# Editing an antibody against Csm2

The target is Csm2, a CRISPR system protein from Thermoflavifilum.

Target sequence: MTHSSQNASNQQLRPIPLDLLNRNFNADDIDIFKSWGSNLARSNVKMTQLRKFFSELKRIEADFERLNNRIIFLDPQLAYAAARADKNEAKNKLKELHKALSPLIRSIHEDKNKYKRFVRIFEAIIAYHKAEGGES

Starting antibody Fv: VH: EVQLVESGGGLVQPGGSLRLSCAASGFTESYSITHWVRQAPGKGLEWVARIREDAGITRYADSVKGRFTISADTSKNTAYLQMNSLRAEDTAVYYCAKLFFSPETPLTIVWGQGTLVTVSS VL: DIQMTQSPSSLSASVGDRVTITCRASQDDGGSPFAFVAWYQQKPGKAPKLLIYWNTHLESGVPSRFSGSGSGTDFTLTISSLQPEDFATYYCQQFGGNPWTFGQGTKVEIK

In silico complex, binder last:
């Protein structure tokens, strides 16, 4: 059960566990979020791209009963964000992020607690993106 | 290409029942939301109900709650609208619409051609 | 519920005209990075045909003379050069909240 926080920022990113929607985060999960955030920053994914997606997450959270039907749209929104990135490096990394998050998004359905956990996962990733010096 | 075909419309007396079907072909996505939308003669579009087929999660317009039931059989790629206690004001063309996505096709909305329901004595 | 109000309810135009149709939402629900607004064309006896989704995205196979614009509560469908096949009724829709809601429609007739 070896944990390595060093060199985890290379191209071989670990999947984001689906069961995170049903359990508390452990130290290994935090390392996964850190690796994703660092990799996004080094791949020139802009904070503005991530912040727009995060703003939608928070809007749904704030009015969950009216807006929970939007959760299904988060998946194509992220795919479109990837398609619109100007640089190939950022585009490829956003596609990887979409691939990693899509199963989680699809499993939330309309469960408020799973949705809140998803928001915290993404929040952790963008916090580490900012900590690595990701540009806006 | 995804195509939707509604069926089951017809003439029915007030208080009667009908079941509408929305059969999908060309559909490869195992996860979708199916909506029913109706249009009374000479009127605009009115949302009726929807189902998230992956989890069976349903919602209904207030005008049909307790009378209409939406369901889906994913093995047949078919959604249903069971309409009970029909009233004259339920007379409309009923359309199904399906929202789906995949990694290759981010967002697609497809409509059926509609089926006419006439509630008349 | 979010109400969608279209104007005008009808208009007459000639082939080649620029046509604009507006749609006003009862509240700003304009989800970043997309507004959850769609536009449909409907011909008599036919199902609605999706033209524009997410406010500005042209559906595959739809002619480029159609465009969507706007933000906040005010949205516009534009037909830059009206063609004979464009005489139809047009609807706006919000699909971002429960339930879906539609504008009351705009009939575009030949002059």
């Amino acid at each position: 059960m070896t944990h390595s926080s060093q060199n985890a920022s290379n191209q071989q990113l670990r999947p984001i566990p689906l069961d995170l929607l049903n359990r508390n985060f452990n130290a290994d999960d935090i390392d996964i979020f850190k690796s994703w955030g660092s990799n996004l920053a080094r791949s020139n994914v802009k904070m503005t791209q991530l912040r727009k997606f995060f703003s939608e997450l928070k809007r749904i959270e704030a009015d969950f009963e009216r807006l929970n039907n939007r959760i299904i749209f988060l998946d194509p929104q992220l795919a479109y964000a990837a398609a619109r990135a100007d640089k190939n490096e950022a585009k490829n990394k956003l596609k990887e992020l979409h691939k990693a998050l899509s199963p989680l998004i699809r499993s939330i359905h309309e469960d408020k607690n799973k949705y809140k956990r998803f928001v915290r996962i993404f929040e952790a990733i963008i916090a580490y993106h900012k900590a690595e010096g990701g540009e806006s | 290409e995804v195509q939707l075909v509604e069926s089951g419309g017809g003439l029915v007396q007030p208080g009667g029942s009908l079941r509408l079907s929305c059969a999908a072909s060309g559909f490869t996505e195992s996860y979708s939301i199916t909506h029913w939308v109706r249009q009374a003669p000479g009127k605009g579009l009115e949302w009726v109900a929807r189902i998230r087929e992956d989890a069976g999660i349903t919602r209904y317009a207030d005008s049909v709650k307790g009378r209409f039931t939406i369901s889906a059989d994913t093995s047949k790629n078919t959604a249903y609208l069971q309409m009970n206690s029909l009233r004259a004001e339920d007379t409309a063309v009923y359309y199904c619409a399906k929202l789906f996505f995949s990694p290759e096709t981010p967002l697609t909305i497809v409509w059926g051609q509609g089926t006419l329901v006439t509630v008349s004595s | 519920d979010i109400q969608m109000t279209q104007s005008p309810s009808s208009l007459s135009a000639s082939v080649g005209d620029r046509v604009t149709i507006t749609c006003r939402a009862s509240q700003d629900d304009g989800g970043s990075p997309f507004a959850f607004v769609a536009w449909y064309q409907q011909k008599p006896g036919k199902a609605p045909k999706l033209l524009i989704y997410w406010n500005t995205h042209l559906e595959s196979g739809v002619p480029s003379r159609f465009s969507g614009s706007g933000s906040g509560t005010d949205f516009t469908l534009t037909i830059s050069s009206l063609q004979p096949e464009d005489f139809a009724t047009y609807y706006c829709q919000q699909f971002g909240g429960n339930p879906w809601t539609f504008g009351q429609g705009t009939k575009v007739e030949i002059k």

The site is mostly helical. A hydrophobic patch of I72, F73 and P76 is bordered by R66, N68, N69 and R70, and by R106 and the loop residues H109 and E110.

Target residues carry no prefix, while H: and L: mark the antibody's heavy and light chains, each numbered sequentially. All structures and outcomes here are computed predictions, not laboratory measurements. Each variant is compared with the parent, the best design so far.

## L:F34N

L:F34 in CDR-L1 rests against Q77 and Y80. Does asparagine here reduce affinity?

Result: No, predicted affinity rises sharply, and this variant becomes the parent. The asparagine makes no lasting contact, while L:Q27 gains a hydrogen bond to R66. Removing the bulky ring may let the loop settle better.

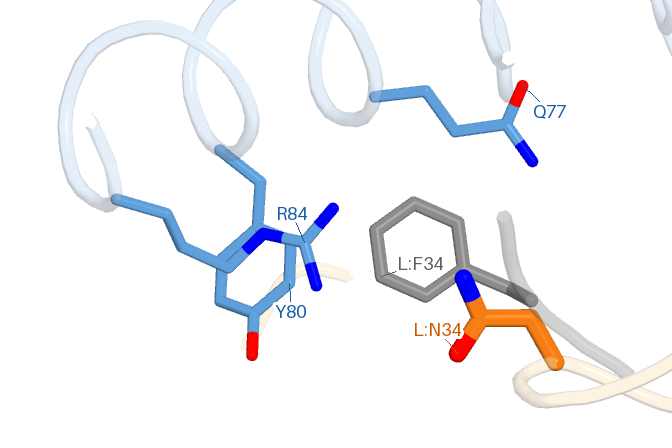
L:F34N, with the old side chain gray, the new one orange, and target Q77, Y80 and R84 blue. In every panel, a dashed line is a polar contact in that particular model; some don't hold up in repeat predictions, and the text doesn't count them.

## H:Y31M

H:Y31 in CDR-H1 lies against I72 and R106. Would you keep a methionine here or drop it?

Result: Drop it; modelled binding suffers badly. Methionine touches the same residues, though the L:Q27 bond to R66 disappears. A flexible chain may be a poor substitute for a flat, rigid ring.

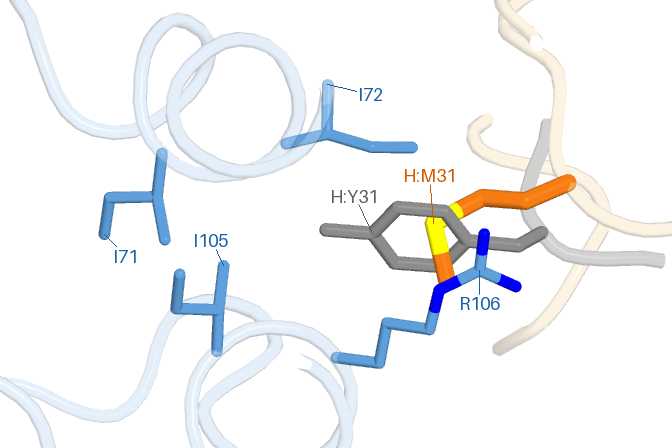
H:Y31M with target I71, I72, I105 and R106.

## H:E29A

H:E29 in CDR-H1 forms a salt bridge with R106. What is the effect of alanine on binding?

Result: Strongly negative, by prediction. The bridge goes, as does the L:G97 backbone bond to N69, while L:I2 picks up R66. The charge pair probably anchors this edge of the site.

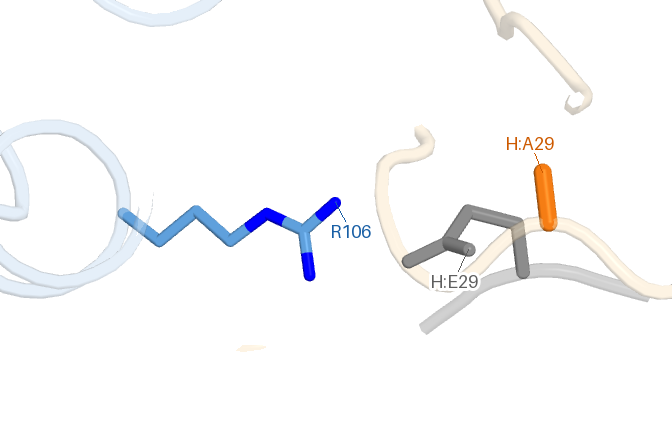
H:E29A with target R106.

## L:G97H

L:G97 in CDR-L3 hydrogen-bonds to N69 through its backbone. Does histidine reduce affinity?

Result: Yes, computed affinity falls steeply. Histidine touches R66 and L67 but gives up the N69 bond, and the salt bridges from H:E29 to R106 and L:D29 to R66 break. Fitting a large side chain here may shift the whole antibody.

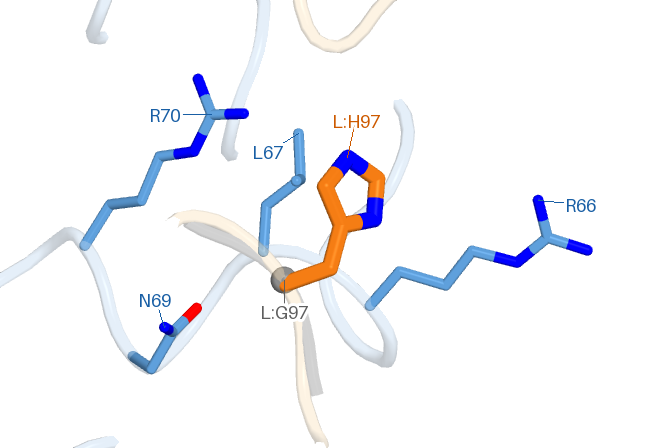
L:G97H with target R66, L67, N69 and R70.

## L:F95L

L:F95 in CDR-L3 sits against F73. Would you keep a leucine here or drop it?

Result: Either way; predicted binding hardly shifts, so the parent stays. Leucine still reaches F73, suggesting that this contact needs a hydrophobic surface more than an aromatic ring.

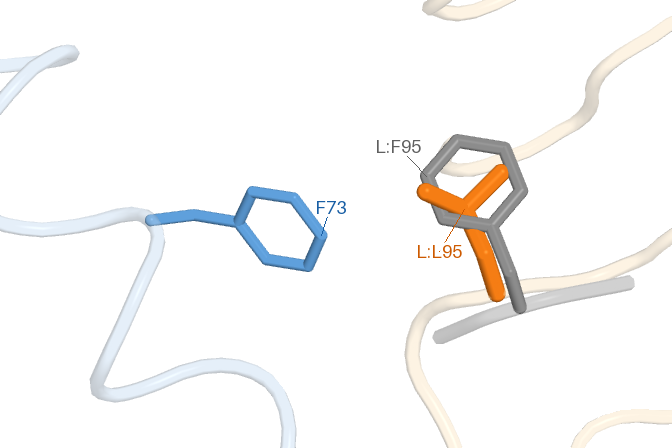
L:F95L with target F73.

## H:F101V

In the parent, H:F101 of CDR-H3 touches P76. What does valine do to binding?

Result: Positive, as modelled, and the edit is carried forward. Valine contacts I72, F73 and P76, although L:Q27 loses its bond to R66. The smaller side chain seems to nestle into the patch more easily.

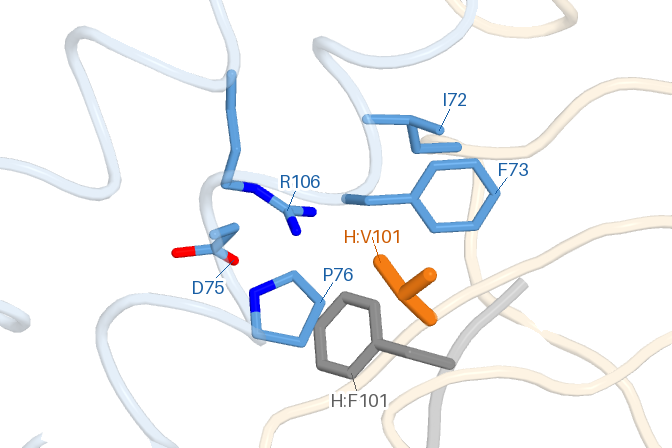
H:F101V with target I72, F73, D75, P76 and R106.

## H:L99N

H:L99 in CDR-H3 meets I72 and F73. Does asparagine reduce affinity?

Result: No, predicted affinity seems steady, and the parent is retained. Asparagine keeps F73 but loses I72. New hydrogen bonds, from H:R50 to N68 and from L:S32 to the K52 backbone, may compensate.

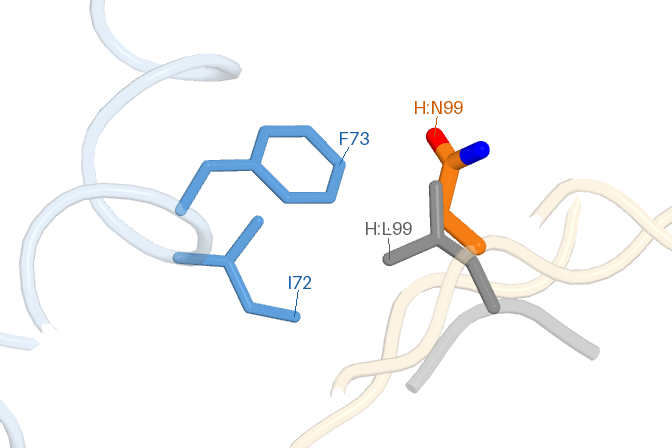
H:L99N with target I72 and F73.

## H:R52D

H:R52 in CDR-H2 lies along H109 and E110. Would you keep an aspartate here or drop it?

Result: Drop it; binding is expected to suffer. Aspartate hydrogen-bonds to H109, but H:D54 loses its own bond to that residue. Another negative charge near E110 and H:D54 is probably unwelcome.

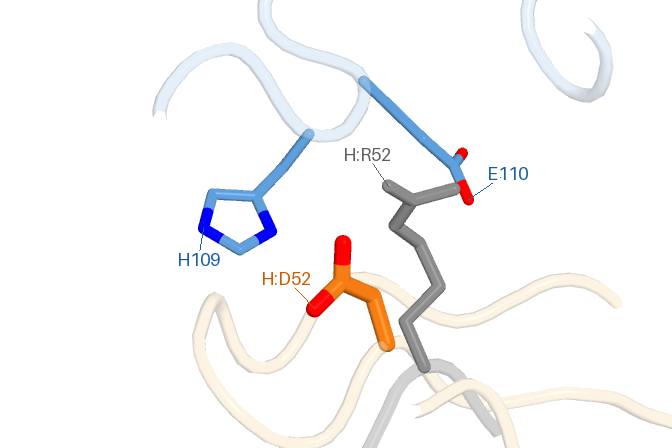
H:R52D with target H109 and E110.

## H:D54G and L:F36I

H:D54 in CDR-H2 hydrogen-bonds to H109, and L:F36 in CDR-L1 covers R70 and F73. What is the joint effect of glycine and isoleucine?

Result: Strongly negative for computed binding. Glycine lets go of H109, and isoleucine keeps F73 but not R70. Either loss could be responsible, since the edits arrive together.

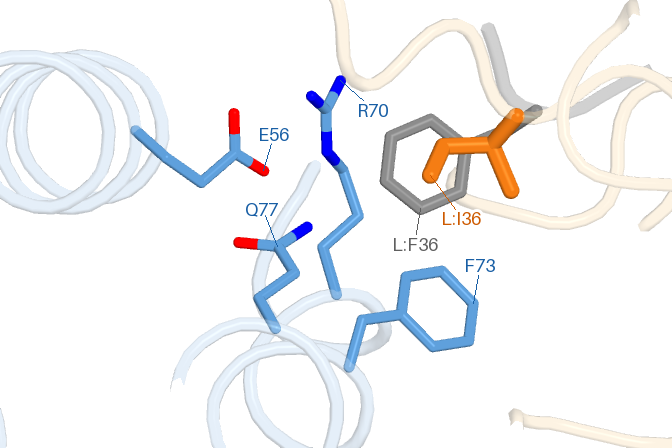
L:F36I with target E56, R70, F73 and Q77.

## H:Y31V

H:Y31 still leans on I72 and R106. Does valine reduce affinity?

Result: Yes, predicted affinity decreases. Valine reaches only I72. The bridges from H:E29 to R106 and H:R59 to E110 vanish, along with the H:D54 bond to H109. Tyrosine's ring may help position the heavy chain.

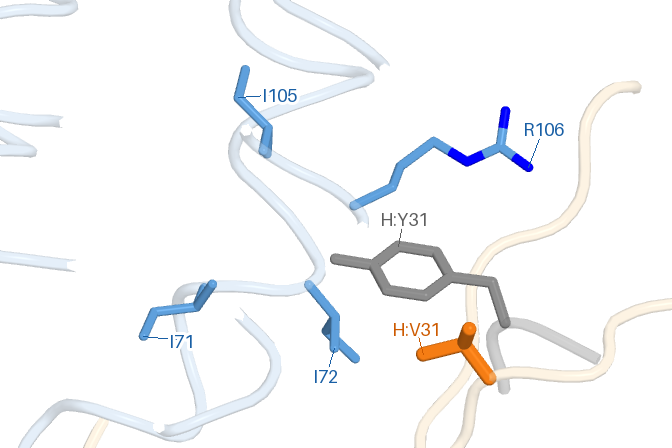
H:Y31V with target I71, I72, I105 and R106.

## H:V101I

H:V101 in CDR-H3 touches I72, F73 and P76. Would you keep an isoleucine here or drop it?

Result: Drop it; modelled binding weakens. The contacts are unchanged and don't explain why, though the extra carbon may crowd a snug fit.

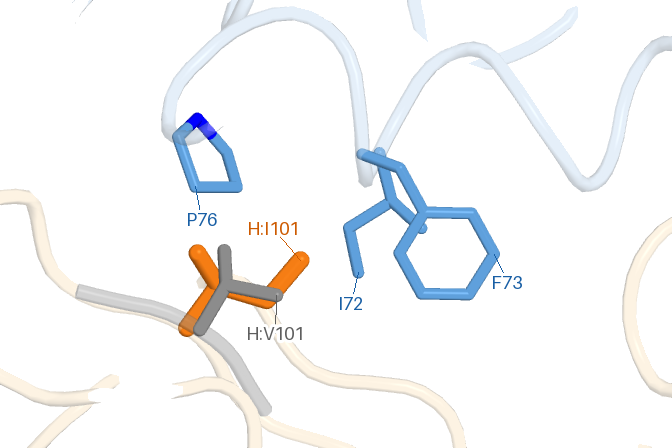
H:V101I with target I72, F73 and P76.

## L:N98D

L:N98 in CDR-L3 hydrogen-bonds to N68, N69 and the backbones of E65 and R66. How does aspartate affect binding?

Result: Very negatively, by prediction. Of those bonds, only the backbone link to R66 survives, and L:G97 also loses N69. Asparagine's amide can donate hydrogen bonds while aspartate's carboxylate cannot, which likely unravels the network.

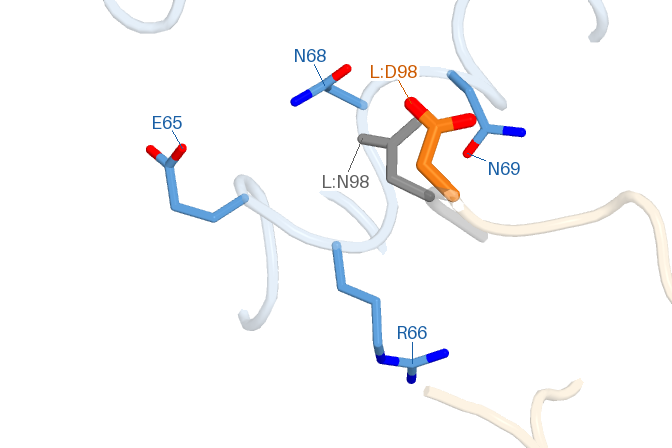
L:N98D with target E65, R66, N68 and N69.

## L:F95Y

L:F95 in CDR-L3 contacts F73, and tyrosine would add a hydroxyl. Does that reduce affinity?

Result: Yes, computed affinity declines. Tyrosine makes a backbone bond to N69 but leaves F73. L:W54 also loses F73, and H:L99 loses I72. The polar tip probably disturbs a cluster that accepts phenylalanine or leucine.

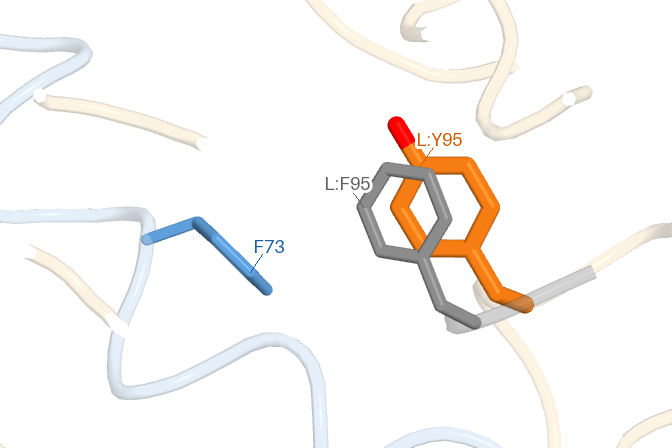
L:F95Y with target F73.

## H:Y31R

Arginine replaces the CDR-H1 tyrosine that rests on I72 and R106. Would you keep this variant or drop it?

Result: Drop it; predicted binding suffers. Arginine forms a salt bridge with D75, but abandons I72 and puts positive charge beside R106. Repulsion and the missing ring likely outweigh the new bridge.

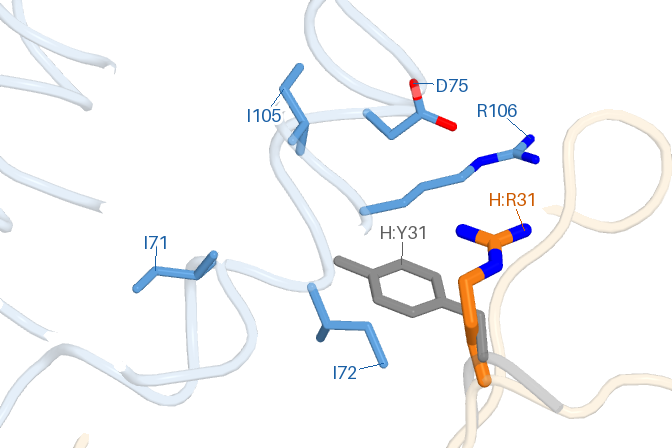
H:Y31R with target I71, I72, D75, I105 and R106.

## H:R52Y and H:T105S

H:R52 in CDR-H2 touches H109 and E110, while H:T105 in CDR-H3 has no stable target contact. What do tyrosine and serine together do to binding?

Result: Positive, as modelled, and both are kept. Tyrosine, H:D54 and H:I57 all pack around H109, while serine stays off the target. A backbone bond to R70 passes from L:D29 to L:G30. Better enclosure of H109 is a plausible cause, but neither edit is tested alone.

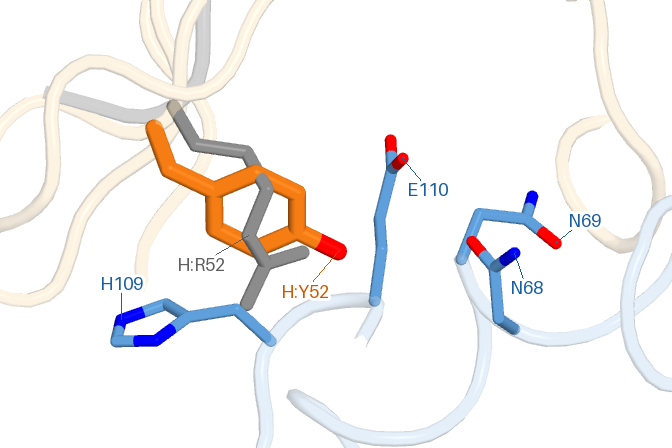
H:R52Y with target N68, N69, H109 and E110.

## The final design

The best design carries L:F34N, H:F101V, H:R52Y and H:T105S. It is predicted to bind far better than the start, with a confidently modelled interface.

Final sequence: VH: EVQLVESGGGLVQPGGSLRLSCAASGFTESYSITHWVRQAPGKGLEWVARIYEDAGITRYADSVKGRFTISADTSKNTAYLQMNSLRAEDTAVYYCAKLFVSPESPLTIVWGQGTLVTVSS VL: DIQMTQSPSSLSASVGDRVTITCRASQDDGGSPNAFVAWYQQKPGKAPKLLIYWNTHLESGVPSRFSGSGSGTDFTLTISSLQPEDFATYYCQQFGGNPWTFGQGTKVEIK

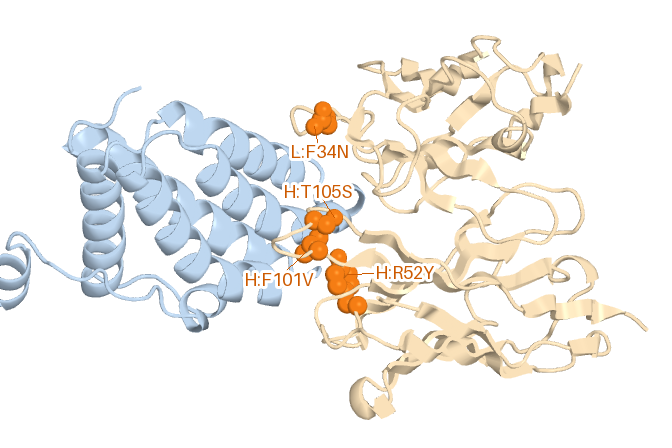
The final complex, with the target pale blue, the binder pale orange, and the changed side chains as orange spheres.

## What Csm2 wants from a binder

Over I72, F73 and P76, the predictions favor hydrophobic side chains of well-matched size. Valine suits H:101 better than phenylalanine or isoleucine, and L:95 prefers phenylalanine or leucine to tyrosine. H:99 is more forgiving and tolerates asparagine.

Around that patch, they favor glutamate at H:29 to pair with R106, and tyrosine at H:31 to span I72 and R106. Glycine at L:97 and asparagine at L:98 appear to preserve the hydrogen bonds along E65 to N69. The support for H:Y52, H:D54 and L:F36 is less direct, as it comes from paired edits.

They disfavor phenylalanine at L:34, aspartate at H:52 or L:98, and methionine, valine or arginine at H:31. A new contact alone is no reason to keep an edit, since several variants gain one and are still predicted to bind worse.